How can a binder grip a surface where acidic, basic and hydrophobic side chains lie side by side, interrupted by glycines that offer only backbone? This site on a bacterial ribosome-associated protein posed that problem to a nanobody. Every statement here about structure or binding comes from computation, not experiment.

Target: MDDVPIRDESIRLGQFLKLANLIDSGADAKGVIADGRVLVNGEVETRRGRQLRGGDVVAFDGRSARVAQSR

Starting nanobody: QVQLVESGGGLVQAGGSLRLSCAASGRTSDILRIGWFRQAPGKERESVAAIISKSGRLHYADSVKGRFTISRDNSKNTVYLQMNSLKPEDTAVYYCAALVWLSRYTYLTEMYWGQGTQVTVSS

The two are predicted to dock like this:
């Protein structure tokens, strides 16, 4: 599991999935999230606007990434 | 290791109703999400409805909202899809599918699929 740094204090789940390469950049993150296939901190998250902060873990399709804050 | 068996498909006239059943067995306590996908000839498989196991939250595709209802009977480990006001475009093979934990420590999950049940809606 890789630590993926973000520039701001938080990031939306849909943006993080793309940033961390958990989905392809052209893929429909909205549909995948709403359909209940993405986990945040071990629980299914259905809102693509879920705000993530340093320490949060996102999992999808057998892969995962942890949000890391710069600094 | 989850097994899913669908039933209840068939031929029905437009405007009619069908109820699909999906019996789950095996390590059902590891199911994170269970629901229904469908695939029409020449089209990609699409999600129809799902239940998030822990919260009980429901999700529906826009094309079926207000017409289809997903429900669960925990005592029988069975998920139902009540399909009302059926249209010819609902014709598809319907698959029960469950997202299951394989390893909580590595966040490893897998989707398990039933064999599918045909739903045909005639005009």
């Amino acid at each position: 599991m890789d630590d993926v740094p973000i520039r701001d204090e938080s990031i939306r789940l849909g943006q993080f999935l793309k940033l961390a390469n958990l989905i392809d950049s052209g893929a429909d993150a909205k549909g995948v999230i709403a359909d209940g296939r993405v986990l945040v901190n071990g629980e299914v998250e259905t809102r693509r606007g879920r705000q993530l902060r340093g320490g949060d873990v996102v999992a999808f399709d057998g892969r995962s990434a942890r949000v890391a804050q710069s600094r | 290791q989850v097994q899913l068996v669908e039933s209840g498909g068939g031929l029905v006239q437009a405007g009619g109703s069908l109820r699909l059943s999906c019996a789950a067995s095996g390590r059902t306590s590891d199911i994170l999400r269970i629901g229904w996908f469908r695939q029409a000839p020449g089209k990609e498989r699409e999600s129809v409805a799902a239940i998030i196991s822990k919260s009980g939250r429901l999700h529906y595709a826009d094309s079926v909202k207000g017409r289809f209802t997903i429900s669960r009977d925990n005592s029988k480990n069975t998920v139902y899809l009540q399909m009302n006001s059926l249209k010819p475009e609902d014709t598809a093979v319907y698959y029960c599918a469950a997202l299951v934990w394989l390893s909580r420590y590595t966040y490893l999950t897998e989707m398990y699929w039933g064999q599918g049940t045909q739903v045909t809606v005639s005009s």

Numbering is sequential along each chain and follows no antibody scheme. In the starting model, binder R33 and K54 formed salt bridges with target D35 and E43, respectively, while CDR3 lay across target R37, L39, G42, V57 and G62. A script chose the edits, applying each set to the best design so far.

## H59M and L108F

Combining H59M in CDR2 with L108F in CDR3 gave a variant expected to be a weaker binder, and it was dropped. Binder H59 had rested against target A34 and D35, and binder L108 against target G62. The variant could not be placed reliably, and neither edit could be blamed alone.

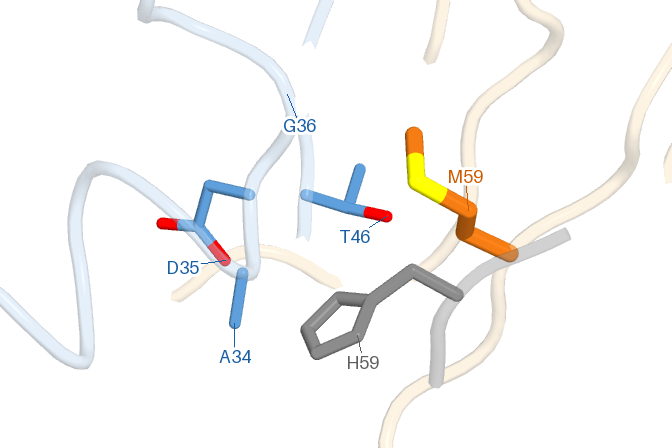
H59M near target A34, D35, G36 and T46, with the old side chain gray, the new one orange and target residues blue. Here and below, any dashes link polar atoms that lie close in one sampled model; the text counts only contacts that most of the models share.

## S53A

S53A in CDR2 was expected to leave binding about the same, so serine stayed. Neither residue made steady contact with the target, suggesting that the hydroxyl contributed little to recognition.

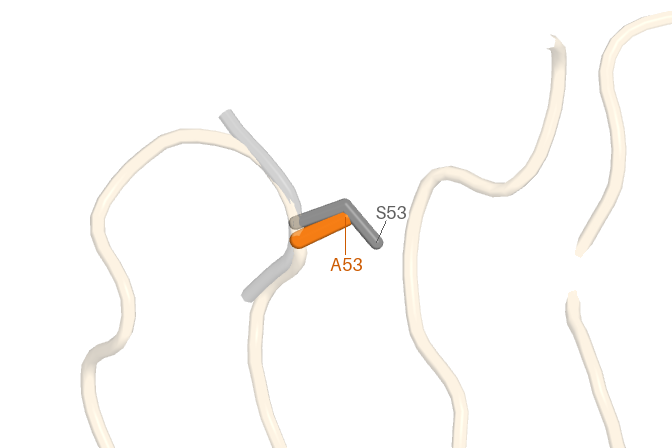
S53A, with no target residue close enough to be drawn.

## Y105T

With Y105T in CDR3, the nanobody was expected to bind much as before, and tyrosine was retained. Neither the large ring nor its smaller replacement engaged the target consistently.

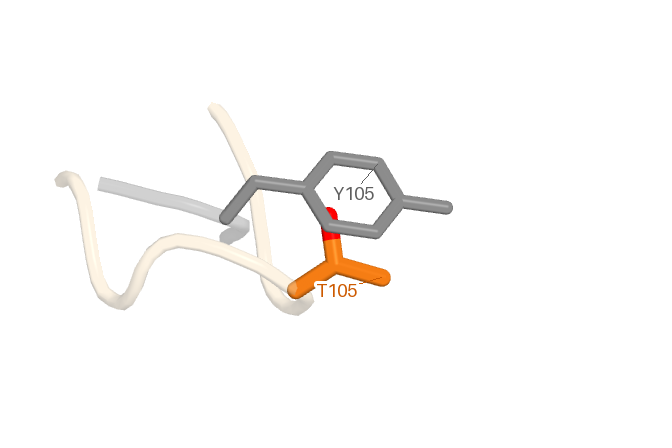
Y105T, with no target residue near enough to show.

## L99I

The CDR3 variant L99I was expected to be a far weaker binder and was discarded. Leucine had lain against target R37, whereas isoleucine yielded no dependable model of the complex. Because these isomers differ in branching, shape probably mattered here beyond hydrophobicity alone.

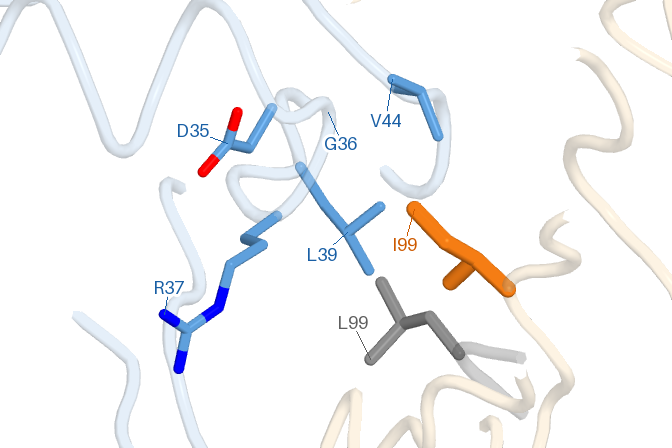
L99I beside target D35, G36, R37, L39 and V44.

## L32K

L32K in CDR1 was expected to make a much weaker binder, leaving the starting design in place. Leucine had made a hydrophobic contact with target L39. Lysine may have brought charge there without reaching a partner, but its placement was too uncertain to tell.

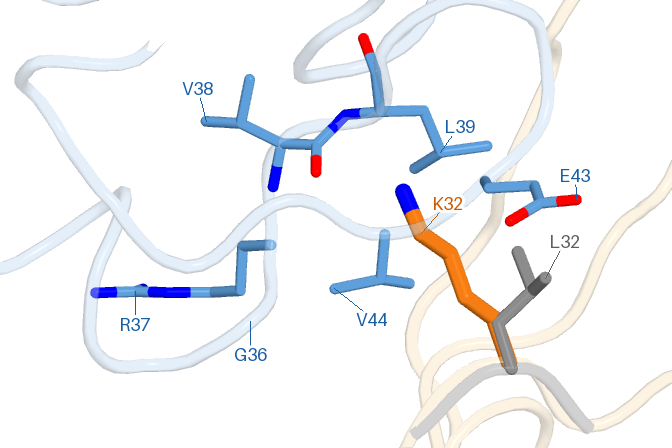
L32K laid onto the earlier design's pose, with target G36, R37, V38, L39, E43 and V44.

## L32Q

L32Q, at the same position, was expected to give a stronger binder and became the best design so far. Where leucine had pressed against target L39, glutamine only grazed L39, G42 and V44. A neutral amide may suit this partly polar patch, although such faint contacts did not explain the gain.

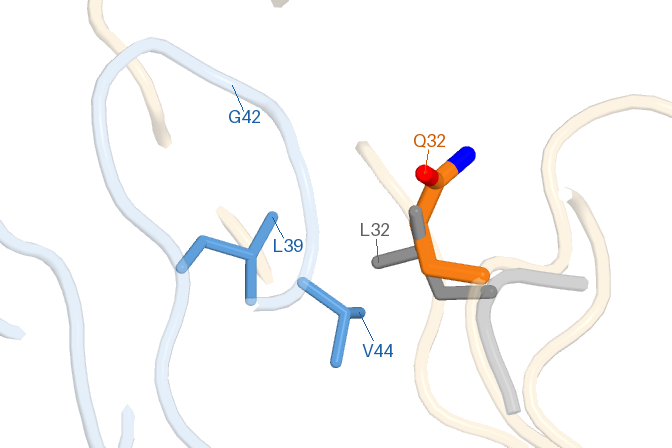
L32Q with target L39, G42 and V44.

## K54E and T106N

A far weaker binder was expected from K54E in CDR2 together with T106N in CDR3, and neither was kept. Binder K54 had formed a salt bridge with target E43, while binder T106 had brushed target S64. No reliable arrangement emerged afterward. Repulsion between glutamates was a plausible cause, but the charge reversal was not tested alone.

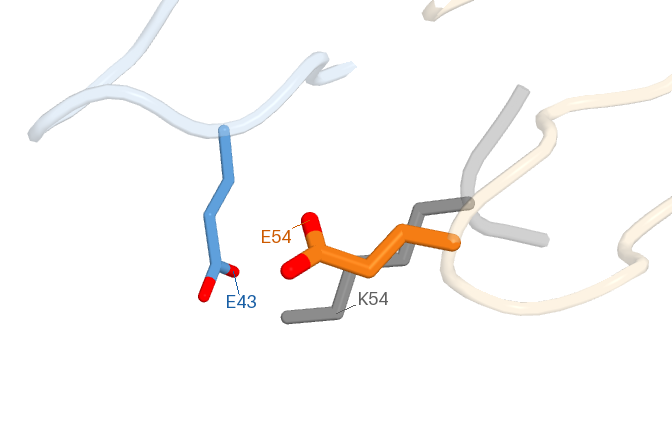
K54E beside target E43.

## I52H

The I52H variant, edited in CDR2, was expected to be a much weaker binder and was set aside. Isoleucine had fitted against target G36 and V44, while histidine left the complex poorly defined. A flat, polar ring was probably a poor substitute for an aliphatic side chain beside valine.

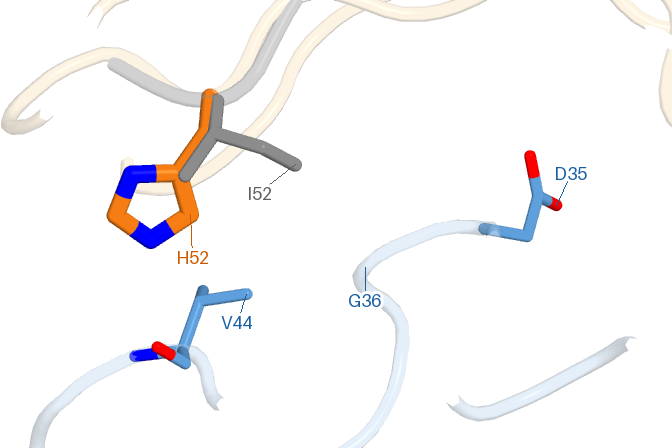
I52H laid onto the earlier design's pose, with target D35, G36 and V44.

## L99R and Y107W

Together, the CDR3 edits L99R and Y107W were expected to produce a far weaker binder, and both were dropped. Binder L99 had contacted target R37, and binder Y107 had covered target N41, G42 and V57. The variant had no trustworthy placement. Repulsion between arginines or crowding by the larger ring could each have contributed.

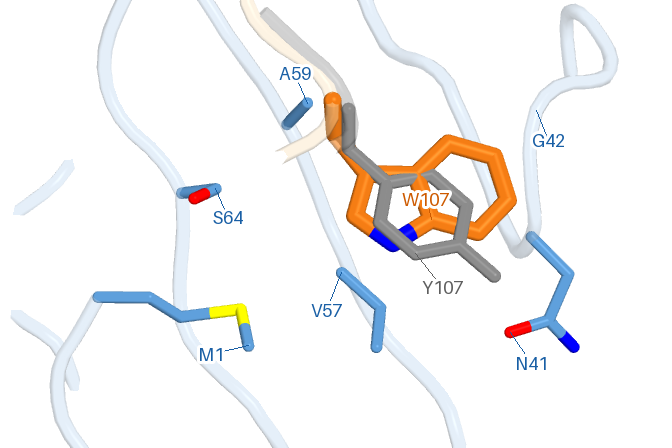
Y107W among target M1, N41, G42, V57, A59 and S64.

## W101L

With W101L in CDR3, the variant was expected to be a far stronger binder, and the edit joined L32Q in the best design so far. Tryptophan had touched target L39 and G42, whereas leucine kept only G42. The smaller side chain may have let the loop settle more comfortably, though the contacts alone did not account for so large a gain.

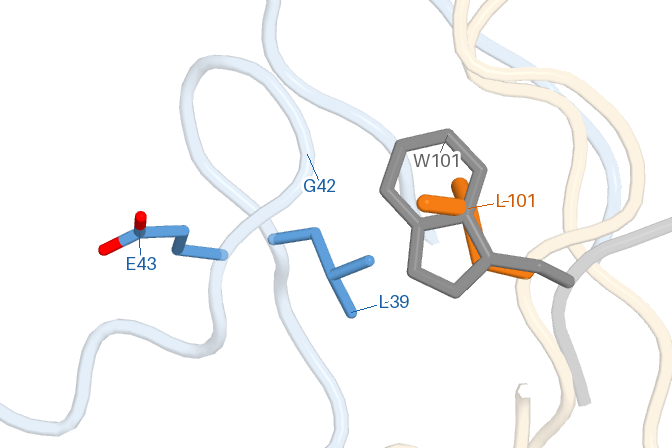
W101L with target L39, G42 and E43.

## R33Y

R33Y in CDR1 was expected to yield a much weaker binder, so arginine remained. It had formed a salt bridge with target D35, hydrogen-bonded to that residue's backbone and lain against G36 and R37. The tyrosine variant could not be positioned with confidence. Losing the charge pair apparently outweighed any relief of repulsion from target R37.

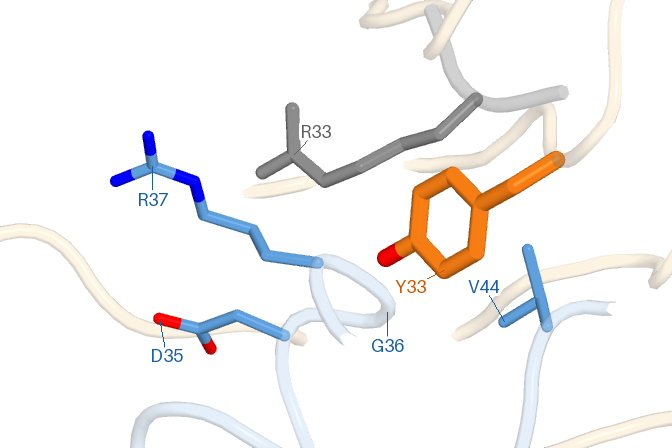
R33Y near target D35, G36, R37 and V44.

## T109V

A weaker binder was expected from T109V in CDR3, which was not carried forward. Both threonine and the similarly shaped valine sat against target L39, so the contacts left the loss unexplained. The hydroxyl may have supported the loop's conformation or solvation.

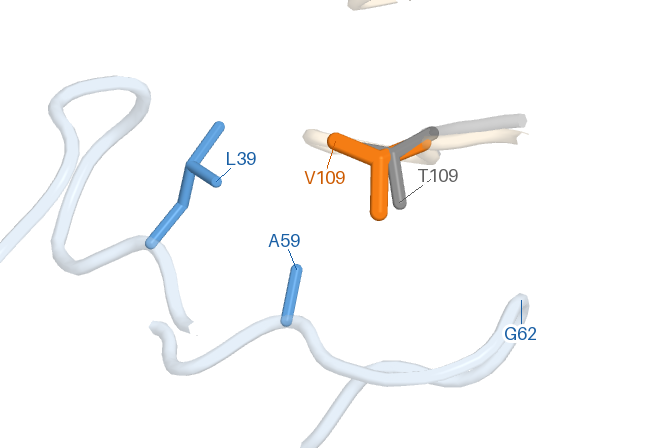
T109V with target L39, A59 and G62.

## Q32R and R57Q

The variant pairing Q32R in CDR1 with R57Q in CDR2 was expected to be a stronger binder and became the best design so far. Where glutamine had only skimmed the surface, binder R32 lay along target L39, hydrogen-bonded to the G42 backbone and formed a salt bridge with E43. Binder Q57 preserved the contact with target T46 and added a hydrogen bond to it.

Elsewhere, binder I52 gained contact with target T46 and binder L99 with target L39, while binder K54 lost its salt bridge to target E43. Arginine's broad guanidinium group may have reached partners that lysine at position 32 could not, but the credit belonged to the two edits jointly.

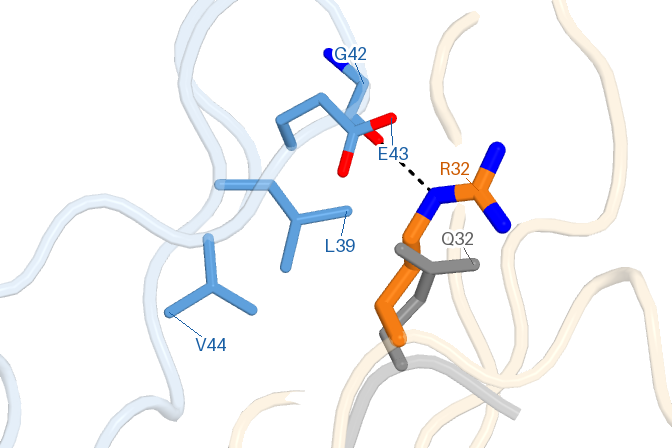
Q32R with target L39, G42, E43 and V44.

## R32L and S53T

R32L in CDR1 with S53T in CDR2 was expected to make a far weaker binder, and neither edit was adopted. Leucine still met target L39 but gave up the hydrogen bond to G42 and the salt bridge to E43. Binder K54 regained its salt bridge, yet binder L99 lost target L39 and binder L101 lost target G42. Position 53 still made no steady contact, so arginine's removal was the likelier cause, though it was not isolated.

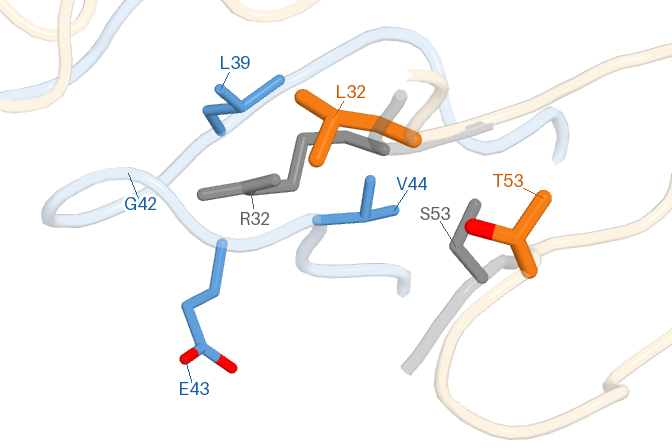
R32L and S53T with target L39, G42, E43 and V44.

## L101R

The CDR3 variant L101R was expected to be a much weaker binder and was discarded. Leucine had rested on target G42, but with arginine no convincing complex emerged. As with tryptophan, the side chain may have been too large, and glycine offered no opposite charge to compensate for burying it.

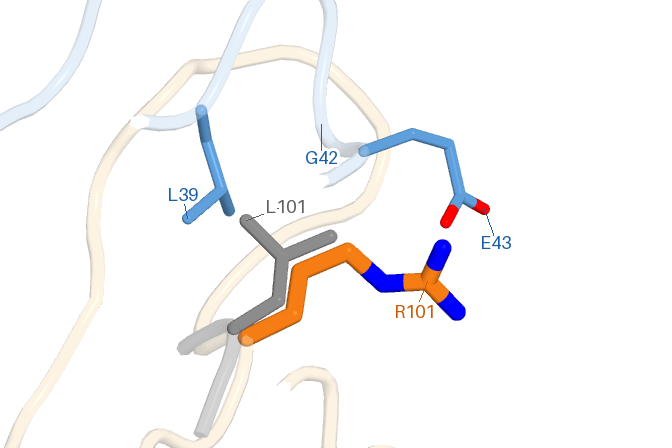
L101R laid onto the earlier design's pose, with target L39, G42 and E43.

## T106S

T106S in CDR3 was expected to give a comparable binder, so threonine stayed. A backbone hydrogen bond between binder T106 and target S64 gave way to glancing contacts with target M1 and S64, suggesting that this bond was not decisive.

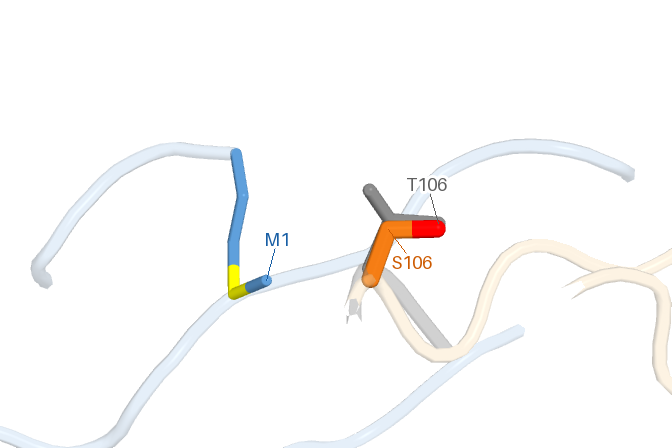
T106S near target M1.

## What the predictions favored

The best design overall carried L32R, R57Q and W101L relative to the start. It was expected to be a far stronger binder than the starting nanobody, and its interface was modelled with confidence.

Final nanobody: QVQLVESGGGLVQAGGSLRLSCAASGRTSDIRRIGWFRQAPGKERESVAAIISKSGQLHYADSVKGRFTISRDNSKNTVYLQMNSLKPEDTAVYYCAALVLLSRYTYLTEMYWGQGTQVTVSS

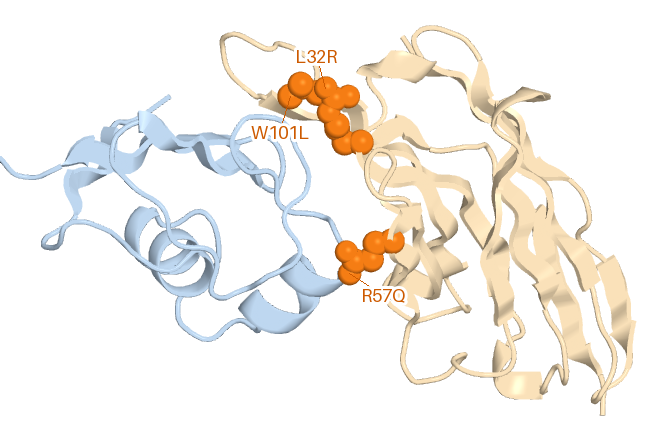
The final complex, with the target pale blue, the binder pale orange and side chains that differ from the start as orange spheres.

The predictions favored arginines at binder positions 32 and 33, which paired with target E43 and D35, respectively, while also hydrogen-bonding to target backbone. Around them, medium-sized aliphatic side chains fared best: binder I52 against target V44 and T46, binder L99 against target R37 and L39, and binder L101 over target G42. Threonine was preferred to valine at binder position 109. Binder Q57 supplied a hydrogen bond to target T46, while binder H59 and Y107 extended the interface, although none of these three was edited alone.

The predictions disfavored lysine at binder position 32, tyrosine at 33, histidine at 52, isoleucine at 99, and tryptophan or arginine at 101. Paired edits also cautioned, less directly, against adding an acid opposite target E43 or another positive charge beside target R37. In these models, charge appeared useful where it reached a partner, and hydrophobic fit counted for more than bulk.